Mutations in a minibinder against a DNA methyltransferase

The target was DNA (cytosine-5-)-methyltransferase from a Bacillota bacterium.

Target sequence: MSAKPSKKVIRNFGETKGEAIMRQALEMKKIPFEQEAMIGYYRVDFLIESAKAVIEIDGVSHIVLDTQKRDMRKSDFLQEQGYILFRFSDEAIFKDVFACLAEVQQHIKAYSKWKVTPGS

Starting binder: QSPYEFVFTNYGNRDRPFYRLFRRVRRIARDRSASKAERRRRLYRILRRFAGELKKSKNKYMARLMLNFLQRQIRRLQ

This is the structural model for those sequences.
Amino acid sequence: MSAKPSKKVIRNFGETKGEAIMRQALEMKKIPFEQEAMIGYYRVDFLIESAKAVIEIDGVSHIVLDTQKRDMRKSDFLQEQGYILFRFSDEAIFKDVFACLAEVQQHIKAYSKWKVTPGS
Amino acid sequence: QSPYEFVFTNYGNRDRPFYRLFRRVRRIARDRSASKAERRRRLYRILRRFAGELKKSKNKYMARLMLNFLQRQIRRLQ
Repeated sequence: MSAKPSKKVIRNFGETKGEAIMRQALEMKKIPFEQEAMIGYYRVDFLIESAKAVIEIDGVSHIVLDTQKRDMRKSDFLQEQGYILFRFSDEAIFKDVFACLAEVQQHIKAYSKWKVTPGS
Repeated sequence: QSPYEFVFTNYGNRDRPFYRLFRRVRRIARDRSASKAERRRRLYRILRRFAGELKKSKNKYMARLMLNFLQRQIRRLQ
């Protein structure tokens, strides 16, 4: 299987290129997800609720202090609610989205084992 | 038991660097003989060193999970 979607990426309104690539990869792997989901007051790029996983795709890295503080509050909230955050750069997505998604798939497998383990 | 603890414990035979790092981070975070500020500083030093190891890691999932765990521990010591 190709490390990237073999088809031309078609962007939905408001999607970045990286988001469109990840969405198509999730669809190809038949992983149920919500795009632009709300968790509390925060919007996340992709939510895989069955594994409590959030995917965030960062564009060009910015070193604006206020943006970094706001991202930390969002990350704190998500992790406090039990979510595992997968943050990928656009570069990583452009290079090999399926390598990125393989990390998430490993998590889905581990999470399913955790859910069925007695005493959890 | 959180998903973090489950994964590190089940990947966590004593020969694996990630299991050893998980235990070290947990020990530092729980060291009541040190202030929260000192525990945060120790964890932050580990985070900086870990960035180099993350680039070299062949198990990207475990490295990212360790990053999430470490960042969580630092934030909980605010």

All structures and effects on binding described here were predicted by computation, and none was measured in a laboratory.

The first variant carried V7Y in helix 1 of the binder, where valine only grazed the target's Ala110. Its grip was predicted to tighten, and it replaced the starting binder as the reference, the best design so far. Tyrosine lay against the target's Ile84, His107 and Ala110, probably filling space that valine could not reach. Binder helix 3 also gained contacts.

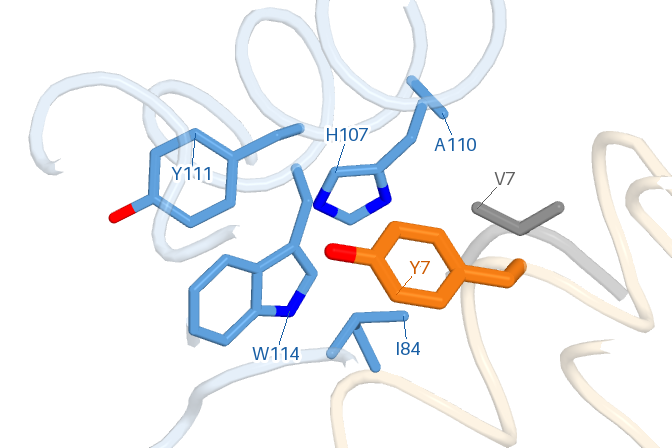
V7Y, with the old side chain in gray, the new in orange, and target residues including Ile84, His107 and Ala110 in blue. These views use one predicted model apiece and draw its polar contacts as dashes; the text follows the consensus of the predictions, so the two can differ.

Y7Q replaced that tyrosine, while L65F changed a helix 4 leucine resting on the target's Ile84. The modelled complex was far less stable. No reliable binding arrangement emerged, so loss of the tyrosine ring and crowding by phenylalanine both remained possible causes.

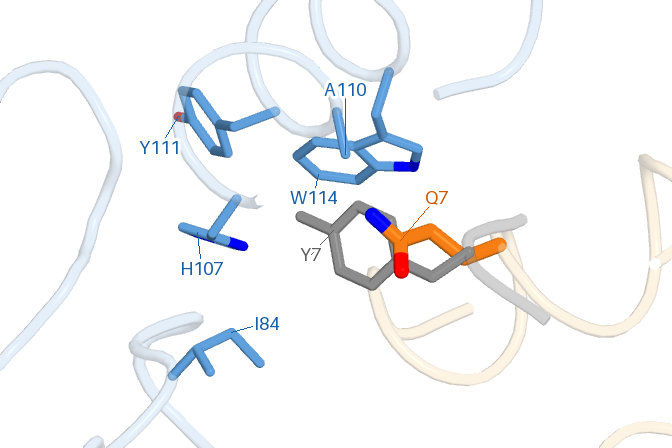
Y7Q overlaid on the reference pose, near target Ile84, His107 and Ala110.

R64M and R72Y replaced two arginines in binder helix 4. Arg64 had touched the target's Phe86 and Phe88, hydrogen-bonded to its Arg87 backbone and formed a salt bridge with its Glu103. Arg72 had touched target Gln79 and paired with target Glu80. Predicted affinity moved downward. The binder's placement became uncertain, perhaps because neither new side chain could form a salt bridge.

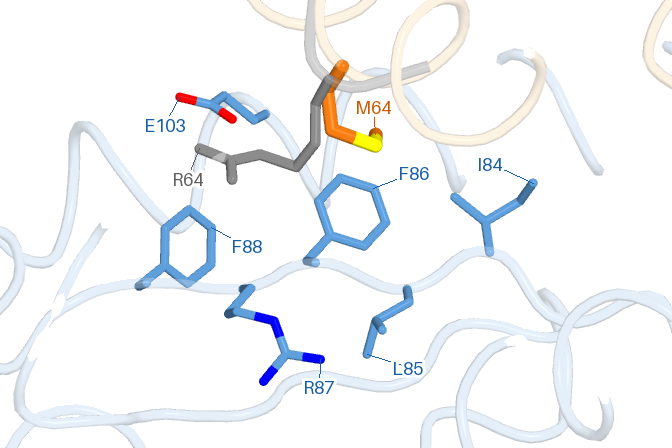
R64M beside target Phe86, Arg87, Phe88 and Glu103.

R64Y changed the same Arg64, and L65A shortened the leucine that met the target's Ile84. Binding was expected to fall far below the reference. The new contacts could not be assigned, but removing a charge pair and a hydrophobic contact together may have undermined helix 4's hold.

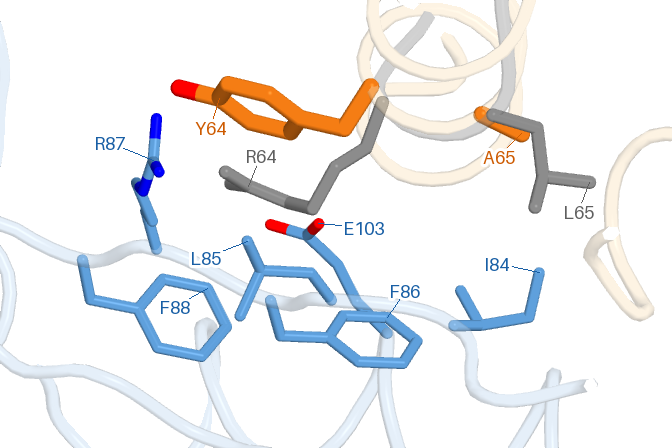
R64Y and L65A overlaid on the reference pose, near target Ile84, Phe86 and Glu103.

R64K alone kept a positive charge at the position facing the target's Glu103. The predicted grip loosened. No dependable pose was found, which suggested that in this reference charge alone could not replace arginine's broad, hydrogen-bonding guanidinium group.

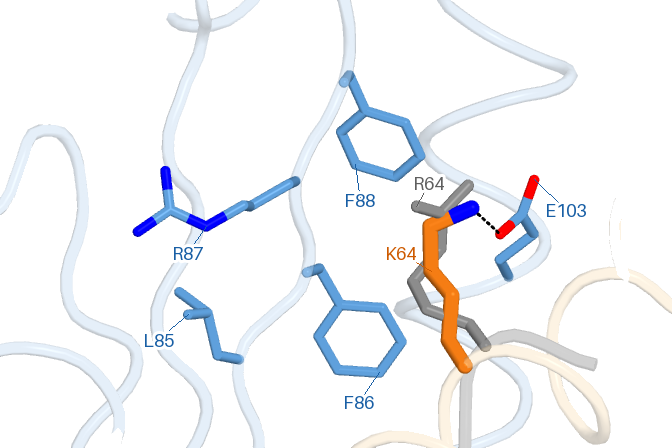
R64K beside target Phe86, Arg87, Phe88 and Glu103.

K55Y altered a helix 3 lysine lying against the target's Ile63, and N68L a helix 4 asparagine hydrogen-bonded to the backbone of target Leu85. The complex was computed to be less stable. Its geometry was uncertain. Leucine's side chain cannot make that bond, a plausible cost, although neither mutation was tested alone.

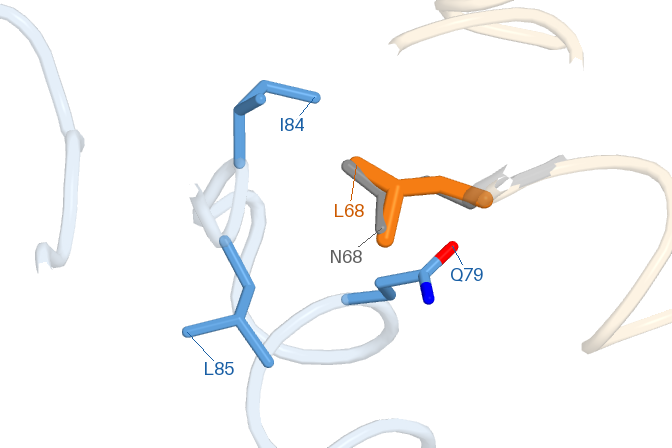
N68L near target Gln79, Ile84 and Leu85.

K55M and R64D replaced the binder's partners for target Ile63 and Glu103, respectively. Predicted affinity dropped steeply. The binder could not be placed with confidence. Aspartate, short and negative, may have been repelled by the glutamate that arginine had attracted.

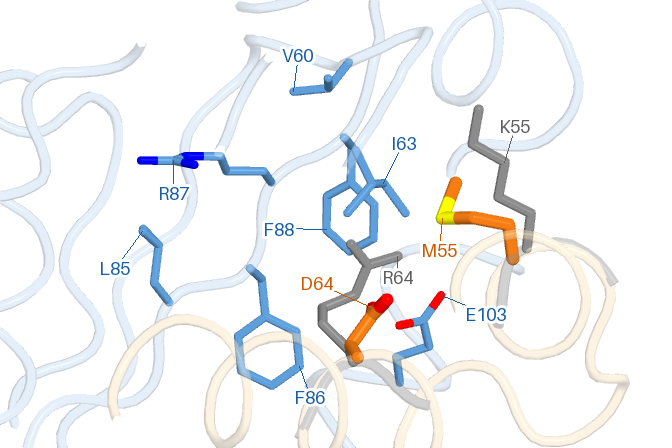
R64D and K55M overlaid on the reference pose, near target Ile63, Phe86 and Glu103.

P3F replaced a helix 1 proline that touched only the target's Trp114, and R72Q replaced the arginine paired with target Glu80. Binding was expected to increase greatly, and both mutations joined V7Y in the reference. Phenylalanine nestled against the target's His107, Ala110, Tyr111 and Trp114, while glutamine merely brushed its Gln79. The pose shifted: binder Gln1 gained backbone hydrogen bonds to target Trp114 and Gly119, and binder Tyr7 left target Ile84 and His107. Filling the largely aromatic patch seemed the likeliest benefit, though the two mutations were not separated here.

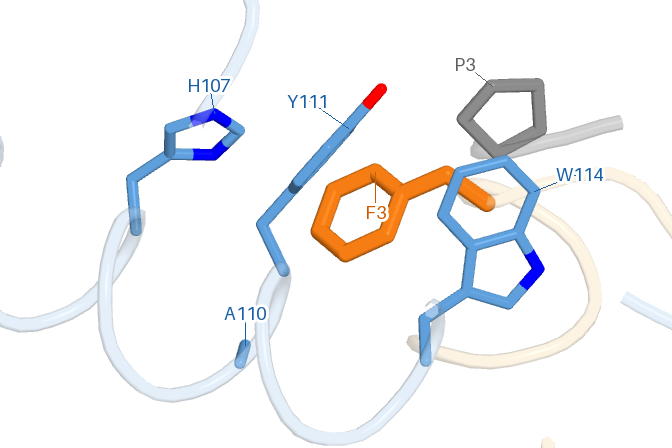
P3F beside target His107, Ala110, Tyr111 and Trp114.

Y4W enlarged a helix 1 side chain resting on the target's Ile84. The modelled grip loosened. Tryptophan kept that contact, but binder Arg64 and Asn68 lost their hydrogen bonds to the target backbone, suggesting that the bulkier ring nudged helix 4 out of position.

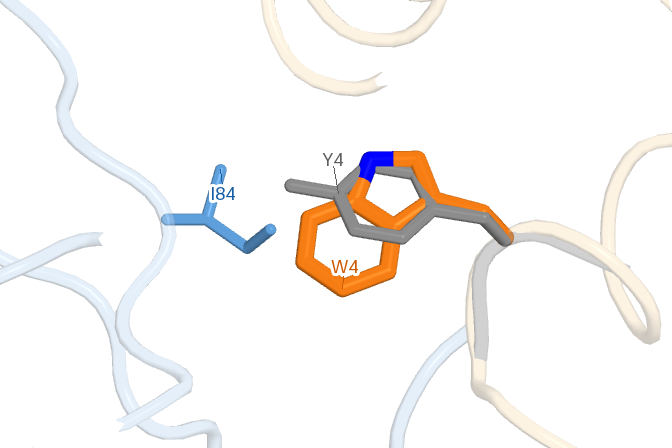
Y4W beside target Ile84.

F3P withdrew the phenylalanine from the aromatic patch, and L65I reshaped the leucine on the target's Ile84. The predicted complex was much less stable. Isoleucine still met target Ile84, but proline reached only target Trp114, and binder Gln1 lost its backbone hydrogen bonds. This supported a major role for binder Phe3, without excluding a cost from L65I.

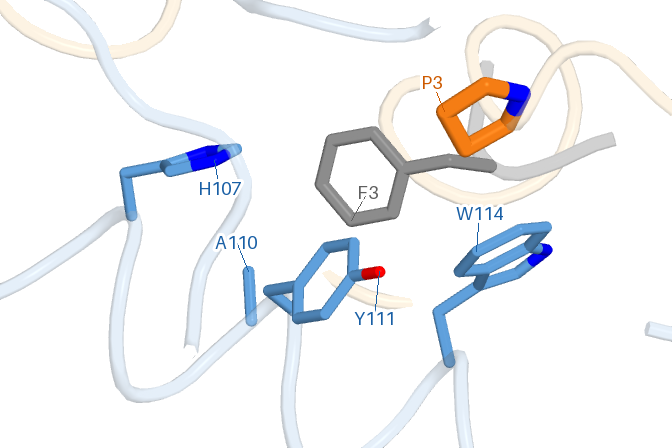
F3P beside target His107, Ala110, Tyr111 and Trp114.

S2A changed a loop serine that grazed the target's Trp114, and Y44L a helix 3 tyrosine with no lasting target contact in this reference. Computed affinity moved sharply downward. No trustworthy pose remained, and the sparse original contacts did not explain the loss.

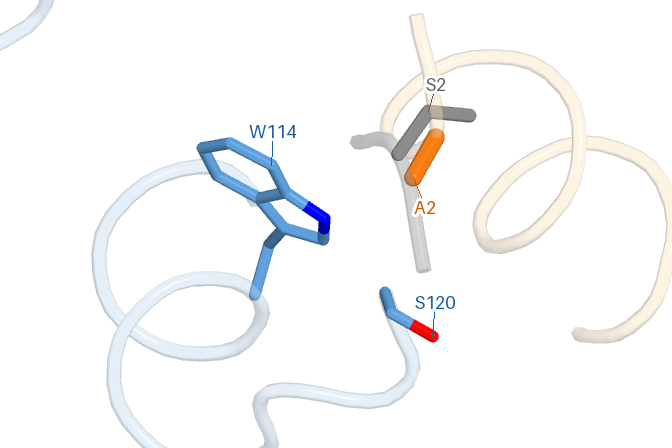
S2A near target Trp114 and Ser120.

K55N changed a lysine by now clear of the target, while R64E reversed the charge paired with target Glu103. Binding was expected to decrease relative to the reference. Asparagine made no steady contact, and glutamate only skimmed the target's Leu85. Loss of arginine's salt bridge, packing and hydrogen bond was the probable cause.

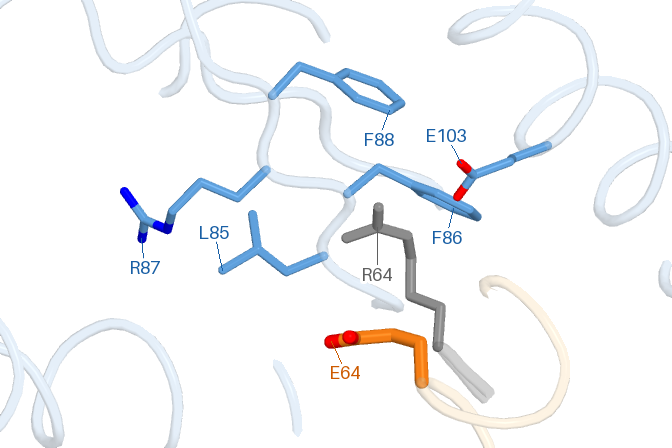
R64E near target Leu85, Phe86 and Glu103.

A51T altered a helix 3 alanine that had no persistent partner on the target. The predicted grip stayed about the same, and the mutation was not kept. Threonine found no partner either, consistent with a position outside the interface.

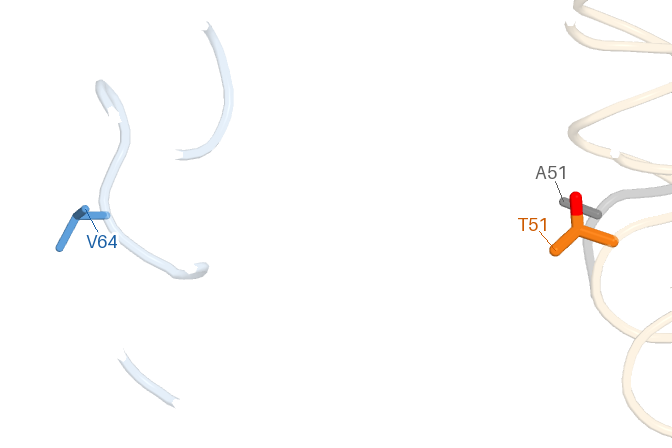
A51T with target Val64.

R64K was tried again opposite the target's Glu103, now with L67Y at a helix 4 position lacking steady target contact. The modelled complex was about equally stable, and the reference stood. Lysine touched target Phe86 and hydrogen-bonded to the backbone of target Leu85, which binder Asn68 released, while tyrosine stayed free. The new bond, or the firmer helix 1 anchor, may have made lysine tolerable this time, though L67Y could also have contributed.

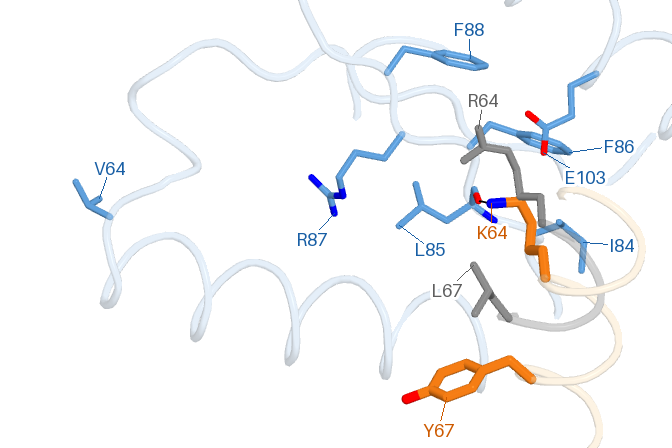
R64K and L67Y with target Val64, Leu85, Phe86 and Glu103.

N68Q lengthened the helix 4 amide that hydrogen-bonded to the target's Gln79 and Leu85 backbone. Predicted affinity moved upward, and this variant became the reference. Glutamine kept the backbone bond and lay against both residues. Binder Arg75 gained a hydrogen bond to target Gln79 and a salt bridge with target Glu80, although binder Arg64 lost its bond to the target backbone. The extra methylene probably improved packing while preserving the polar link.

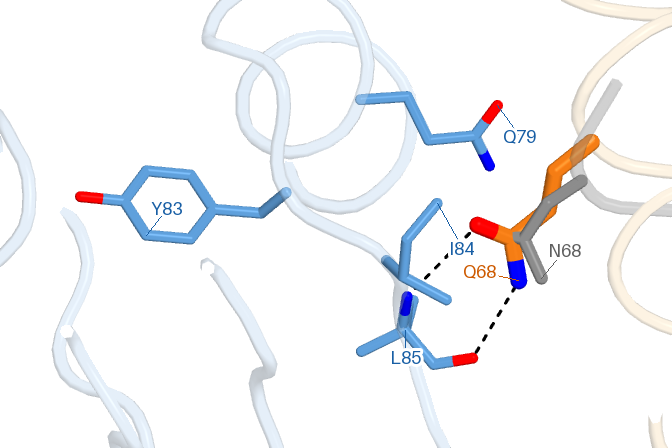
N68Q beside target Gln79, Tyr83, Ile84 and Leu85.

Q1N shortened the binder's first residue, whose backbone bonded to target Trp114 and Gly119. Alongside it, R75V replaced the helix 4 arginine engaging target Asp76, Gln79 and Glu80. Binding was expected to decrease. Asparagine kept only the bond to Trp114 of the target, and valine only touched its Asp76. The lost salt bridges were a likely cause, though either mutation could have mattered.

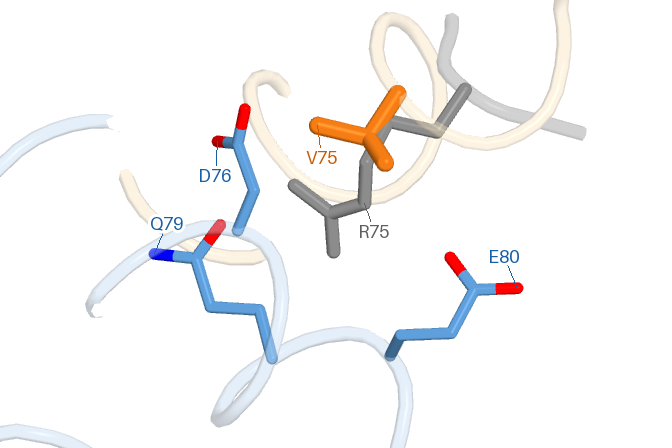
R75V beside target Asp76, Gln79 and Glu80.

K60Y replaced a helix 4 lysine lying against the target's Glu103, and R75D reversed the charge facing its Asp76 and Glu80. The grip was predicted to loosen. Tyrosine scarcely reached target Glu103, and aspartate sat near the like charge of target Asp76, so repulsion had probably replaced attraction.

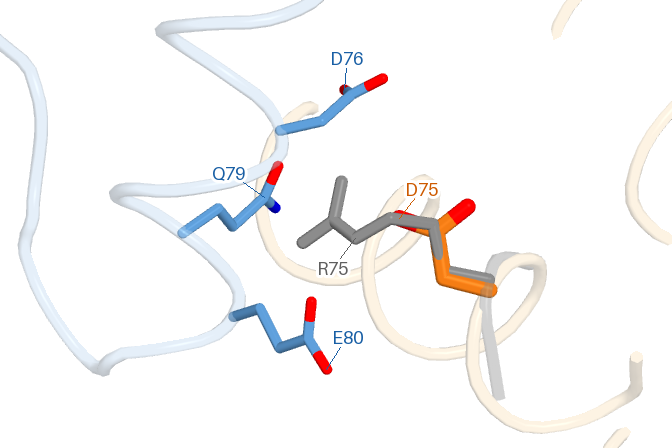
R75D beside target Asp76, Gln79 and Glu80.

The best design overall carried P3F, V7Y, N68Q and R72Q. It was predicted to bind far better than the starting binder, with a confidently modelled interface.

Final binder: QSFYEFYFTNYGNRDRPFYRLFRRVRRIARDRSASKAERRRRLYRILRRFAGELKKSKNKYMARLMLQFLQQQIRRLQ

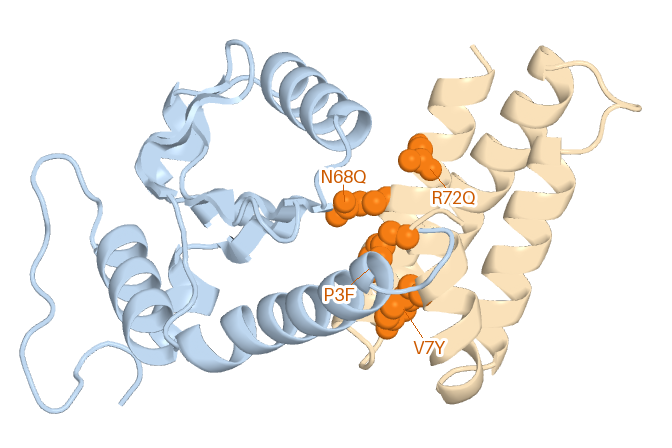
The final complex, with the target in pale blue, the binder in pale orange and the mutated side chains as orange spheres.

The predictions favored a binder that held this target with two helices. On helix 1, they favored aromatic side chains: phenylalanine at position 3 against the target's His107, Ala110, Tyr111 and Trp114, tyrosine at 7 beside it, and tyrosine over tryptophan at 4. Binder Phe6 and, on helix 4, Tyr61 also packed against the target but were never varied.

Elsewhere on helix 4, the predictions favored long polar side chains: arginine at 64 for target Phe86 and Glu103, glutamine at 68 for the backbone of target Leu85, and arginine at 75 for target Asp76 and Glu80. Leucine at 65 was retained against target Ile84, whereas position 72 did not need its charge in the Phe3 design. Judging mostly from paired mutations, the changes to avoid were acidic or uncharged residues at binder positions 64 and 75, a nonpolar residue at 68, and loss of the rings at 3 and 7.